# Nanobody substitutions against a Dasania Rid family hydrolase

The target was a Rid family detoxifying hydrolase from Dasania.

Target sequence: MKVFLFITLMLTAASTMLQAQTTGQNASLPQVEYVAAQGLPFSDVVQVGNMLYLSGQIGYDNKLDGLVAGGITAETQQAMENIKQLLIARGSSMDKIIRCTVMLADMSDFAKMNSIYVSFFDKHYPARSTFGVNGLALDAKVEIECSATL

Starting nanobody, numbered sequentially along the chain: QVQLVESGGGLVQAGGSLRLSCAASESISNIDVMGWFRQAPGPEREFVATIDLTDDDTYYRNSVKGRFTISRDNAKNTVYLQMNNMKPEDTAVYYCAAFVFYNPGSDGGAIYWGQGTQVTVSS

Here is the predicted structure of the unmutated complex.
């Protein structure tokens, strides 16, 4: 009778410790996935757990193989659409964006950029920094980098 | 603080015309961009047309280009949206917005919205 009680107690303790150990290991490290931009020295997206980190987007249109015409307003529209498509491809959406950084080649373009940027959000705006730079790739007028949740 | 008052909304038959007005409470010389946005039934508000009040540069949503014209009258502190050849898909609440590059007391520019005016296009 005493021997069976000790065996039963040890089996239940081992089962409890195994469950706790397994649970702890499964929750210890976030997974990281790199979504390559083919042939380029950066990823389009890096996923860390439930977080998505996007490379900056300019007003580049793959159909045109270049920047869209129409200046800052058209370039902002296209850059935001590129962000939207990257998020959709990862199972996210524009309402999941938590932070954006807006880089302007000319700070006088701020209000035009803003007038398009706001149309991509419904209930909430993400945290944001906006600042001027001395130049952007392909002589773009704007580059926008966002991070989102899943 | 800028207050915006929209007017000119209503019911119009398909193919008809309507002119929206947006009167600002302050001189529009202190505003960098004004524009029109619309929200049909559903969650998303979409841009329609914008005008840069520093250089009169205009930008239009593709679906309204050639049908809608944005303009301004500085003496009346008013921006207009002339809507021609209207279609049922133009039915929405139309909002005027004003964008200021830098407004003391706000971070990173200010956005002012009107209350909206209903536009309904019957088929």
């Amino acid at each position: 009778m005493k021997v069976f009680l000790f065996i039963t107690l040890m089996l239940t303790a081992a089962s409890t410790m195994l469950q706790a150990q397994t649970t702890g290991q499964n929750a210890s490290l976030p997974q990281v996935e790199y979504v390559a931009a083919q042939g380029l020295p950066f990823s389009d997206v890096v996923q860390v757990g439930n977080m998505l980190y996007l490379s900056g987007q300019i007003g580049y249109d793959n159909k045109l193989d270049g920047l869209v015409a129409g200046g800052i307003t058209a370039e902002t529209q296209q850059a935001m659409e590129n962000i939207k498509q990257l998020l959709i491809a990862r199972g996210s959406s524009m309402d999941k964006i938590i932070r954006c950084t807006v880089m302007l080649a000319d700070m006088s373009d701020f209000a035009k950029m803003n007038s398009i940027y706001v149309s991509f959000f419904d209930k909430h705006y993400p945290a944001r920094s906006t600042f001027g730079v001395n130049g952007l790739a392909l002589d773009a007028k704007v580059e926008i980098e966002c991070s989102a949740t899943l | 603080q800028v207050q915006l008052v929209e007017s000119g909304g209503g019911l119009v038959q398909a193919g008809g015309s309507l002119r929206l007005s947006c009167a600002a409470s302050e001189s529009i010389s202190n505003i960098d961009v004004m524009g029109w946005f619309r929200q049909a039934p559903g969650p998303e508000r979409e841009f329609v047309a914008t005008i840069d009040l520093t250089d009169d540069d205009t930008y239009y949503r593709n679906s309204v280009k050639g049908r809608f014209t944005i303009s301004r009258d500085n003496a009346k502190n008013t921006v207009y949206l002339q809507m021609n050849n209207m279609k049922p898909e133009d039915t929405a609440v139309y909002y005027c917005a004003a964008f200021v590059f830098y407004n003391p007391g706000s971070d990173g520019g200010a956005i002012y919205w009107g209350q909206g005016t209903q536009v309904t296009v019957s088929s």

All structures and changes in binding were computed, and none was measured in the laboratory.

## CDR2 and CDR3 aromatic residues

In trial 1, the prediction for Y59H+G109F was that binding went down. In the starting design, which served as the template, Y59 of CDR2 lay against target T73, A74 and I116, while G109 of CDR3 only grazed target F110. The variant could not be placed reliably, so its contacts were unknown. Either the smaller, more polar ring at 59 or the added bulk at 109 could have been responsible.

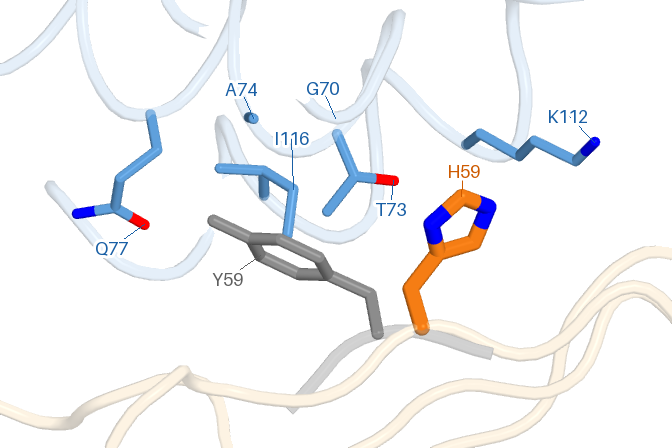
Y59H near target T73, A74 and I116, with the old side chain in gray, the new one in orange and target residues in blue. These views use one predicted model apiece and draw its polar contacts as dashes; some don't hold up in repeat predictions, and the text doesn't count them.

Trial 2 flagged F99N for a predicted loss of affinity. F99 in CDR3 had rested across N114, S115 and V118 on a target helix, and no dependable binding mode emerged for the variant. A small, polar amide probably could not cover that surface as the phenyl ring had.

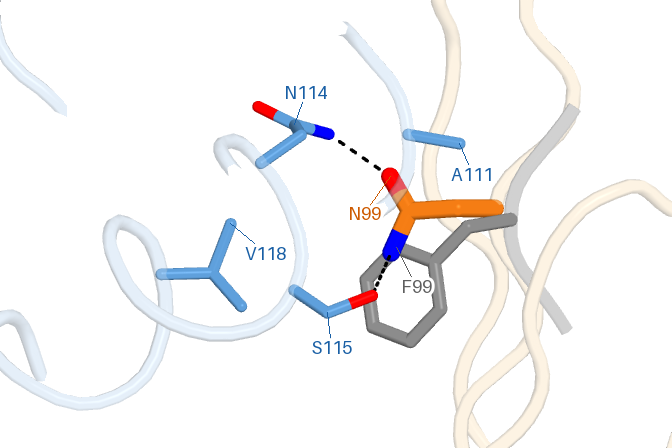
F99N beside target A111, N114, S115 and V118.

In trial 3, variant F99D, modelled against the target, showed a large loss in affinity. It removed the same ring, and its placement was again uncertain. Aspartate is about the size of asparagine, so the steeper decline may have reflected the extra cost of burying a charge near target V118.

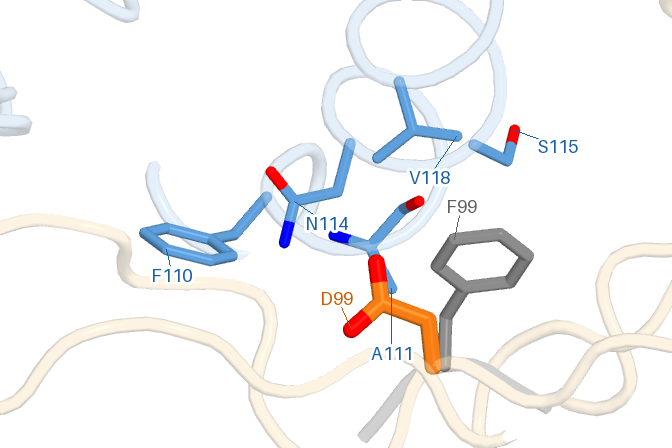
F99D laid onto the earlier design's pose, with target A111, N114, S115 and V118.

What F101L produced in trial 4 was essentially unaltered predicted binding. F101 in CDR3 had contacted target M107 and F110, whereas leucine reached only F110. Neither the ring nor its contact with M107 appeared essential at this position. The substitution was not retained.

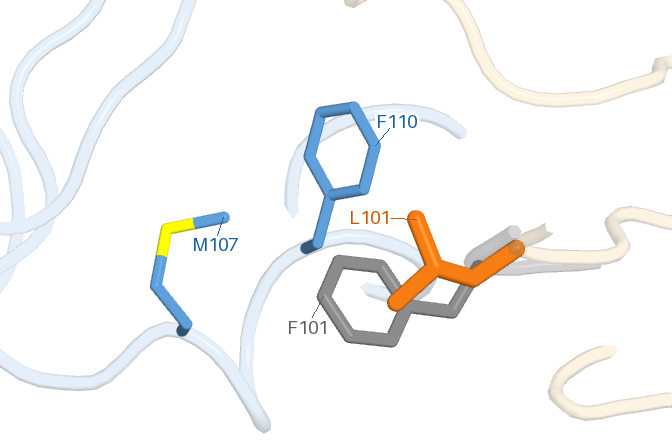
F101L beside target M107 and F110.

## The CDR loops around target residues 107 to 112

Trial 5 evaluated D52E+Y59L, which greatly hurt predicted binding. D52 in CDR2 had formed a salt bridge with target K112, and Y59 had covered target T73, A74 and I116. No trustworthy arrangement was found for the variant. Glutamate kept the charge but lengthened the side chain, and leucine gave up the ring and hydroxyl, so either might have disturbed the fit.

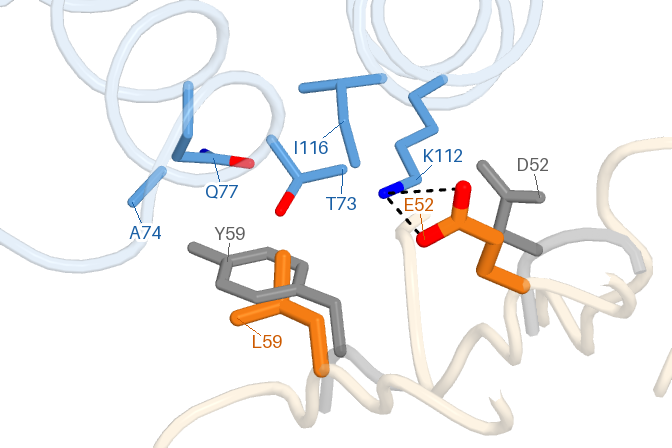
D52E+Y59L with target T73, A74, K112 and I116.

For predicted binding, D57E+F101Q+Y102F+I111V in trial 6 was beneficial. In CDR3, Q101 formed a hydrogen bond to the backbone of target A111, and F102 took over the contacts with target M107 and F110, although Y102 had made no stable contact. Binder F99 also gained target A111, while binder V111 stayed marginal. In CDR2, E57 preserved the salt bridge to target K112, but D55 lost its own.

Dividing polar and hydrophobic roles between positions 101 and 102 plausibly helped, though no substitution was isolated. All four entered the template.

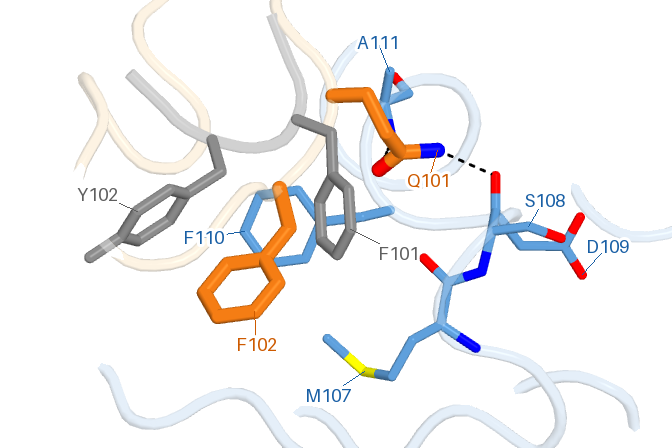
F101Q+Y102F with target M107, S108, F110 and A111.

The prediction for D32Y+G109D in trial 7 was that binding fell sharply. D32 in CDR1 had only brushed target A111, and binder G109 had lightly touched target F110 and N114. The variant had no reliable placement, and those slight contacts did not explain the loss. Both trials that replaced G109 fared poorly, so CDR3 may have needed glycine's flexibility, but each included another substitution.

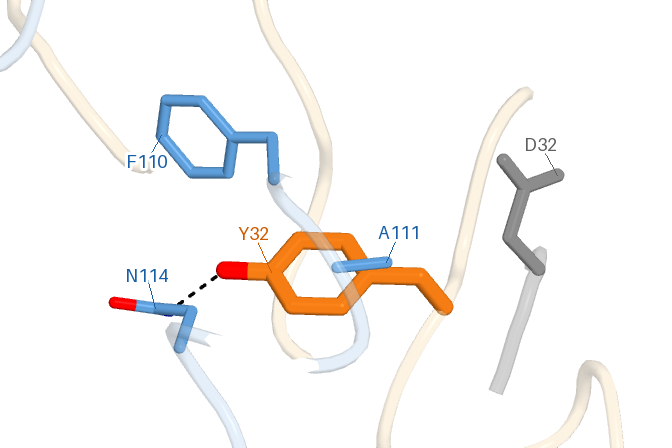
D32Y near target F110, A111 and N114.

Trial 8 flagged D32E+D52Y+Y59N+F102L for a large predicted loss of affinity. Y52 gained a hydrogen bond to target T73 and E32 settled against target A111, but the salt bridges from binder positions 52 and 57 to target K112 disappeared. N59 lost target T73, and L102 kept target F110 without M107. Binder F47 and F99 also lost target I116 and A111, respectively. The new contacts apparently could not offset the reduced charge pairing and hydrophobic coverage.

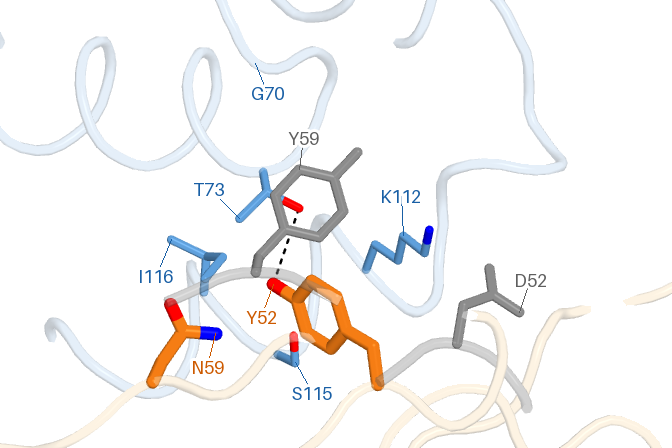
D52Y+Y59N with target T73, K112, S115 and I116.

## Contact residues and their loop neighbours

In trial 9, variant M34V+D56G showed a computed gain in affinity and became the template. Neither position 34 in CDR1 nor position 56 in CDR2 touched the target consistently before or after, so contacts did not account for the gain. An indirect effect on loop shape was possible, since both adjoined residues at the interface.

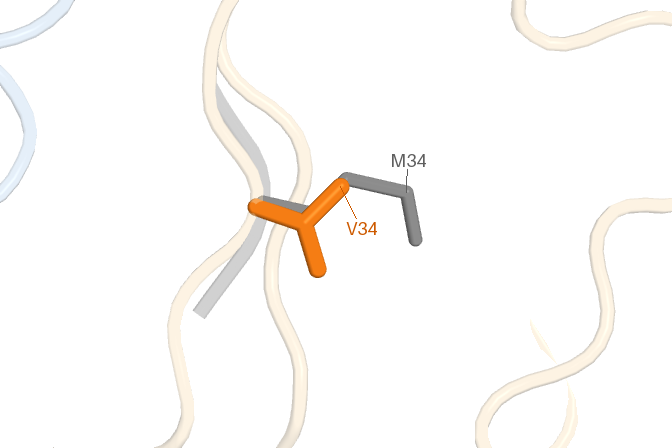
M34V, with no target residue close enough to be drawn.

What Y59F+F99L produced in trial 10 was much weaker predicted binding. F59 retained target T73 and A74 but lost I116. L99 retained target N114 and S115 but lost A111 and V118, the two ends of the helical patch that the ring had spanned. This suggested that hydrophobicity alone was insufficient at 99, although the missing hydroxyl at 59 may also have contributed.

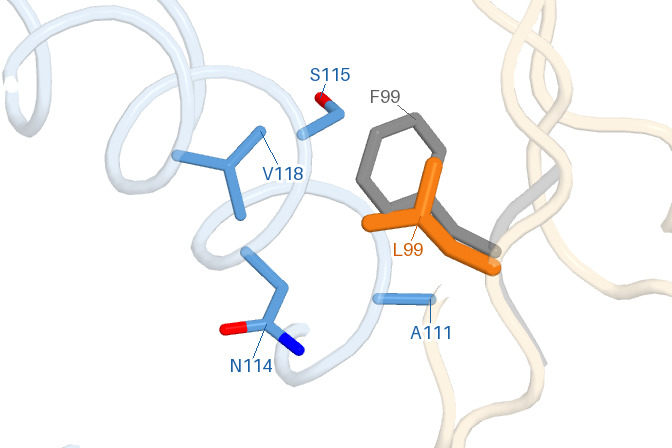
F99L beside target A111, N114, S115 and V118.

Trial 11 evaluated V100I, which neither helped nor hurt predicted binding appreciably. V100 in CDR3 had skimmed target F110 and A111, and isoleucine made no lasting contact, while neighbouring Q101 gained a hydrogen bond to the backbone of target A111. The extra carbon seemed to matter little at so marginal a position, and valine was kept.

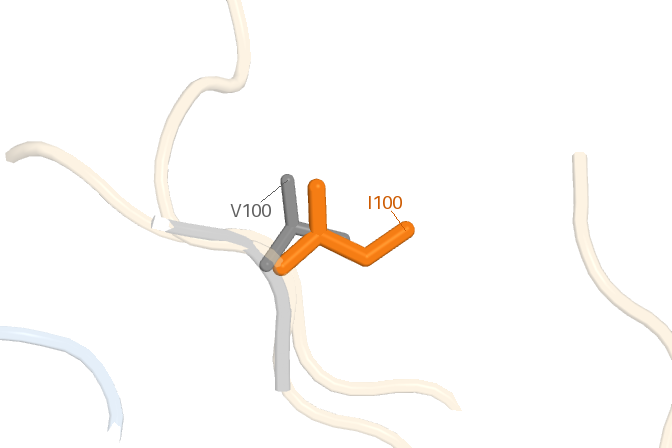
V100I, with no target residue near enough to be shown.

For predicted binding, D52E+E57R in trial 12 was about neutral. E52 still lay against target K112 but formed no salt bridge, and R57 lost the bridge that glutamate had made. Meanwhile, binder D32 paired with K112 and contacted target A111, and framework Q39 formed a hydrogen bond to target D122. These gains may have compensated, which would imply that the lysine could accept different acidic partners. The template was unchanged.

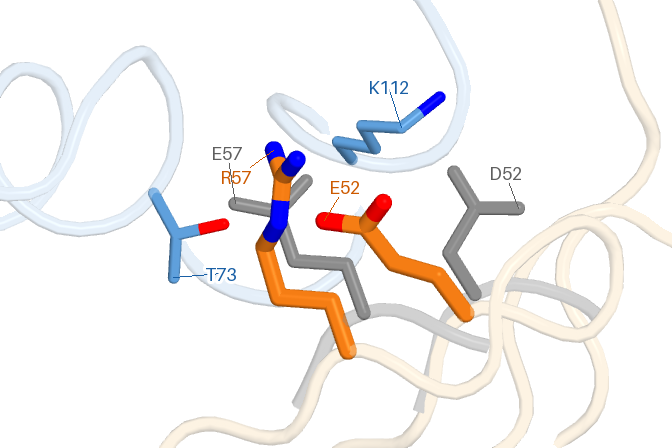
D52E+E57R with target T73 and K112.

## CDR3 and CDR2 along the helical face

In trial 13, the prediction for P104R was that binding went up. Neither proline nor arginine at this CDR3 position contacted the target steadily, but binder Q101 gained hydrogen bonds to the backbone of target F110 and A111. Releasing proline's constraint on the loop may have allowed the glutamine to sit more favourably. R104 was carried forward.

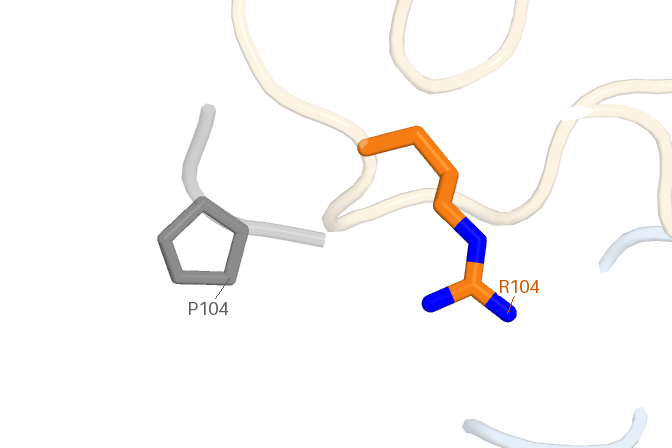
P104R with the old binder laid onto the new pose and no target residue close enough to be drawn.

Trial 14 flagged F102M for a predicted loss of affinity. F102 had covered both target M107 and F110, whereas methionine contacted only F110. Leucine had shown the same pattern in trial 8, suggesting that a broad, rigid ring spanned the two hydrophobic residues better than a non-aromatic chain did.

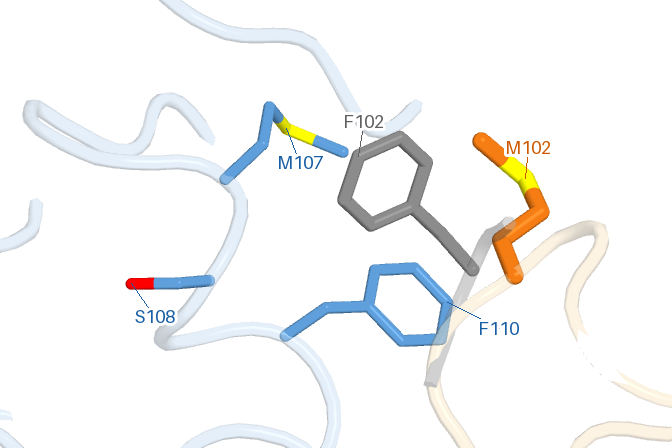
F102M beside target M107, S108 and F110.

In trial 15, variant T50H+F102Y, modelled against the target, gained affinity. T50 in CDR2 had scarcely reached target T73 and S115, whereas H50 formed hydrogen bonds to both and lay against target T73 and K112. Y102 kept target M107 and F110, which it had not engaged in the starting design. Binder F47 lost target Q77, and Y59 lost target I116.

Histidine's longer reach and two ring nitrogens offered a plausible explanation, but its effect was not separated from that of the tyrosine. Both substitutions entered the template.

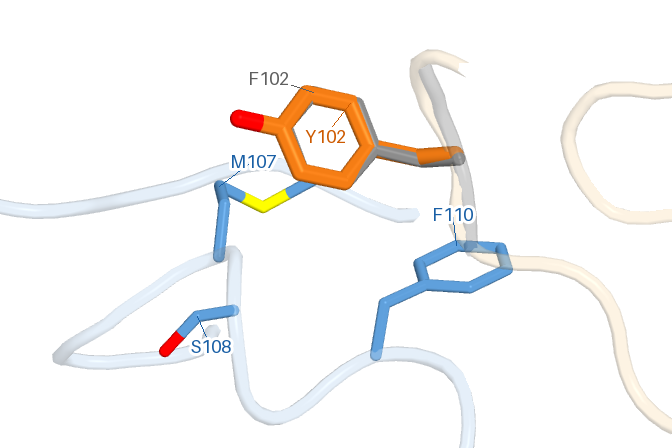
F102Y beside target M107, S108 and F110.

What V33M+D55E+F99M+Q101N produced in trial 16 was far weaker predicted binding. In the template, V33 of CDR1 sat against target A111 and K112, D55 again paired with K112, F99 spanned its helical patch, and Q101 formed hydrogen bonds to the backbone of target S108 and A111. The variant could not be positioned with confidence. The decline matched earlier replacements of F99, though longer side chains at 33 and 55 or a shorter amide at 101 could have added to it.

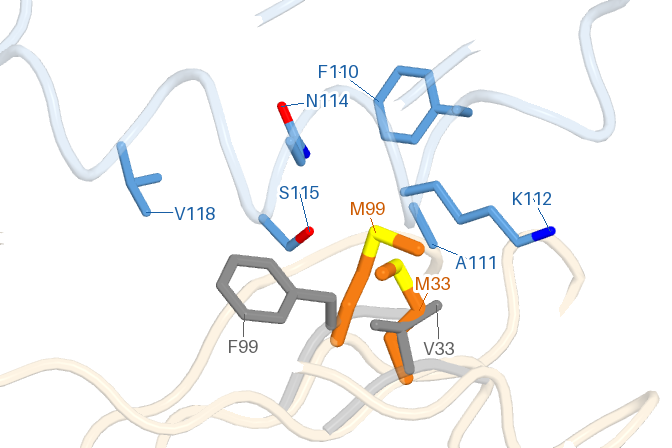
V33M+F99M laid onto the earlier design's pose, with target A111, K112, N114, S115 and V118.

## The interface as a whole

The best design was the template from trial 15, which had a confidently modelled interface and was predicted to bind far better than the start. It carried M34V+T50H+D56G+D57E+F101Q+P104R+I111V, with position 102 restored to tyrosine.

Final sequence: QVQLVESGGGLVQAGGSLRLSCAASESISNIDVVGWFRQAPGPEREFVAHIDLTDGETYYRNSVKGRFTISRDNAKNTVYLQMNNMKPEDTAVYYCAAFVQYNRGSDGGAVYWGQGTQVTVSS

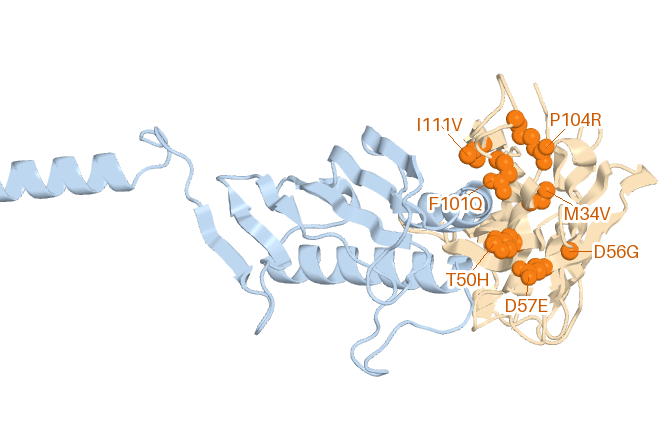
The final complex, with the target in pale blue, the binder in pale orange and side chains that differ from the start as orange spheres.

The predictions favoured aromatic coverage of the target's helices, most clearly phenylalanine at binder position 99 across target A111, N114, S115 and V118. They also favoured phenylalanine or tyrosine at 102 over target M107 and F110, accompanied by glutamine at 101 bonding to the target backbone. In CDR2, the preferred arrangement had H50 linking target T73 and S115, Y59 covering target T73 and A74, and acids at 52, 55 and 57 around target K112, although those acidic pairings were partly replaceable.

Binder V33 added a small hydrophobic contact. Framework residues, which were never varied, completed the interface: F37 and W113 at target V118, F47 at target I116, Q39 at target D122 and E44 at target K84. Loop positions without steady contact also offered predicted gains, as P104R and M34V+D56G showed.

The predictions argued against a small polar or acidic residue at binder position 99 and against methionine at 102. Every variant that replaced Y59 or G109, or put leucine or methionine at 99, also fared worse, although these were tested only in combinations.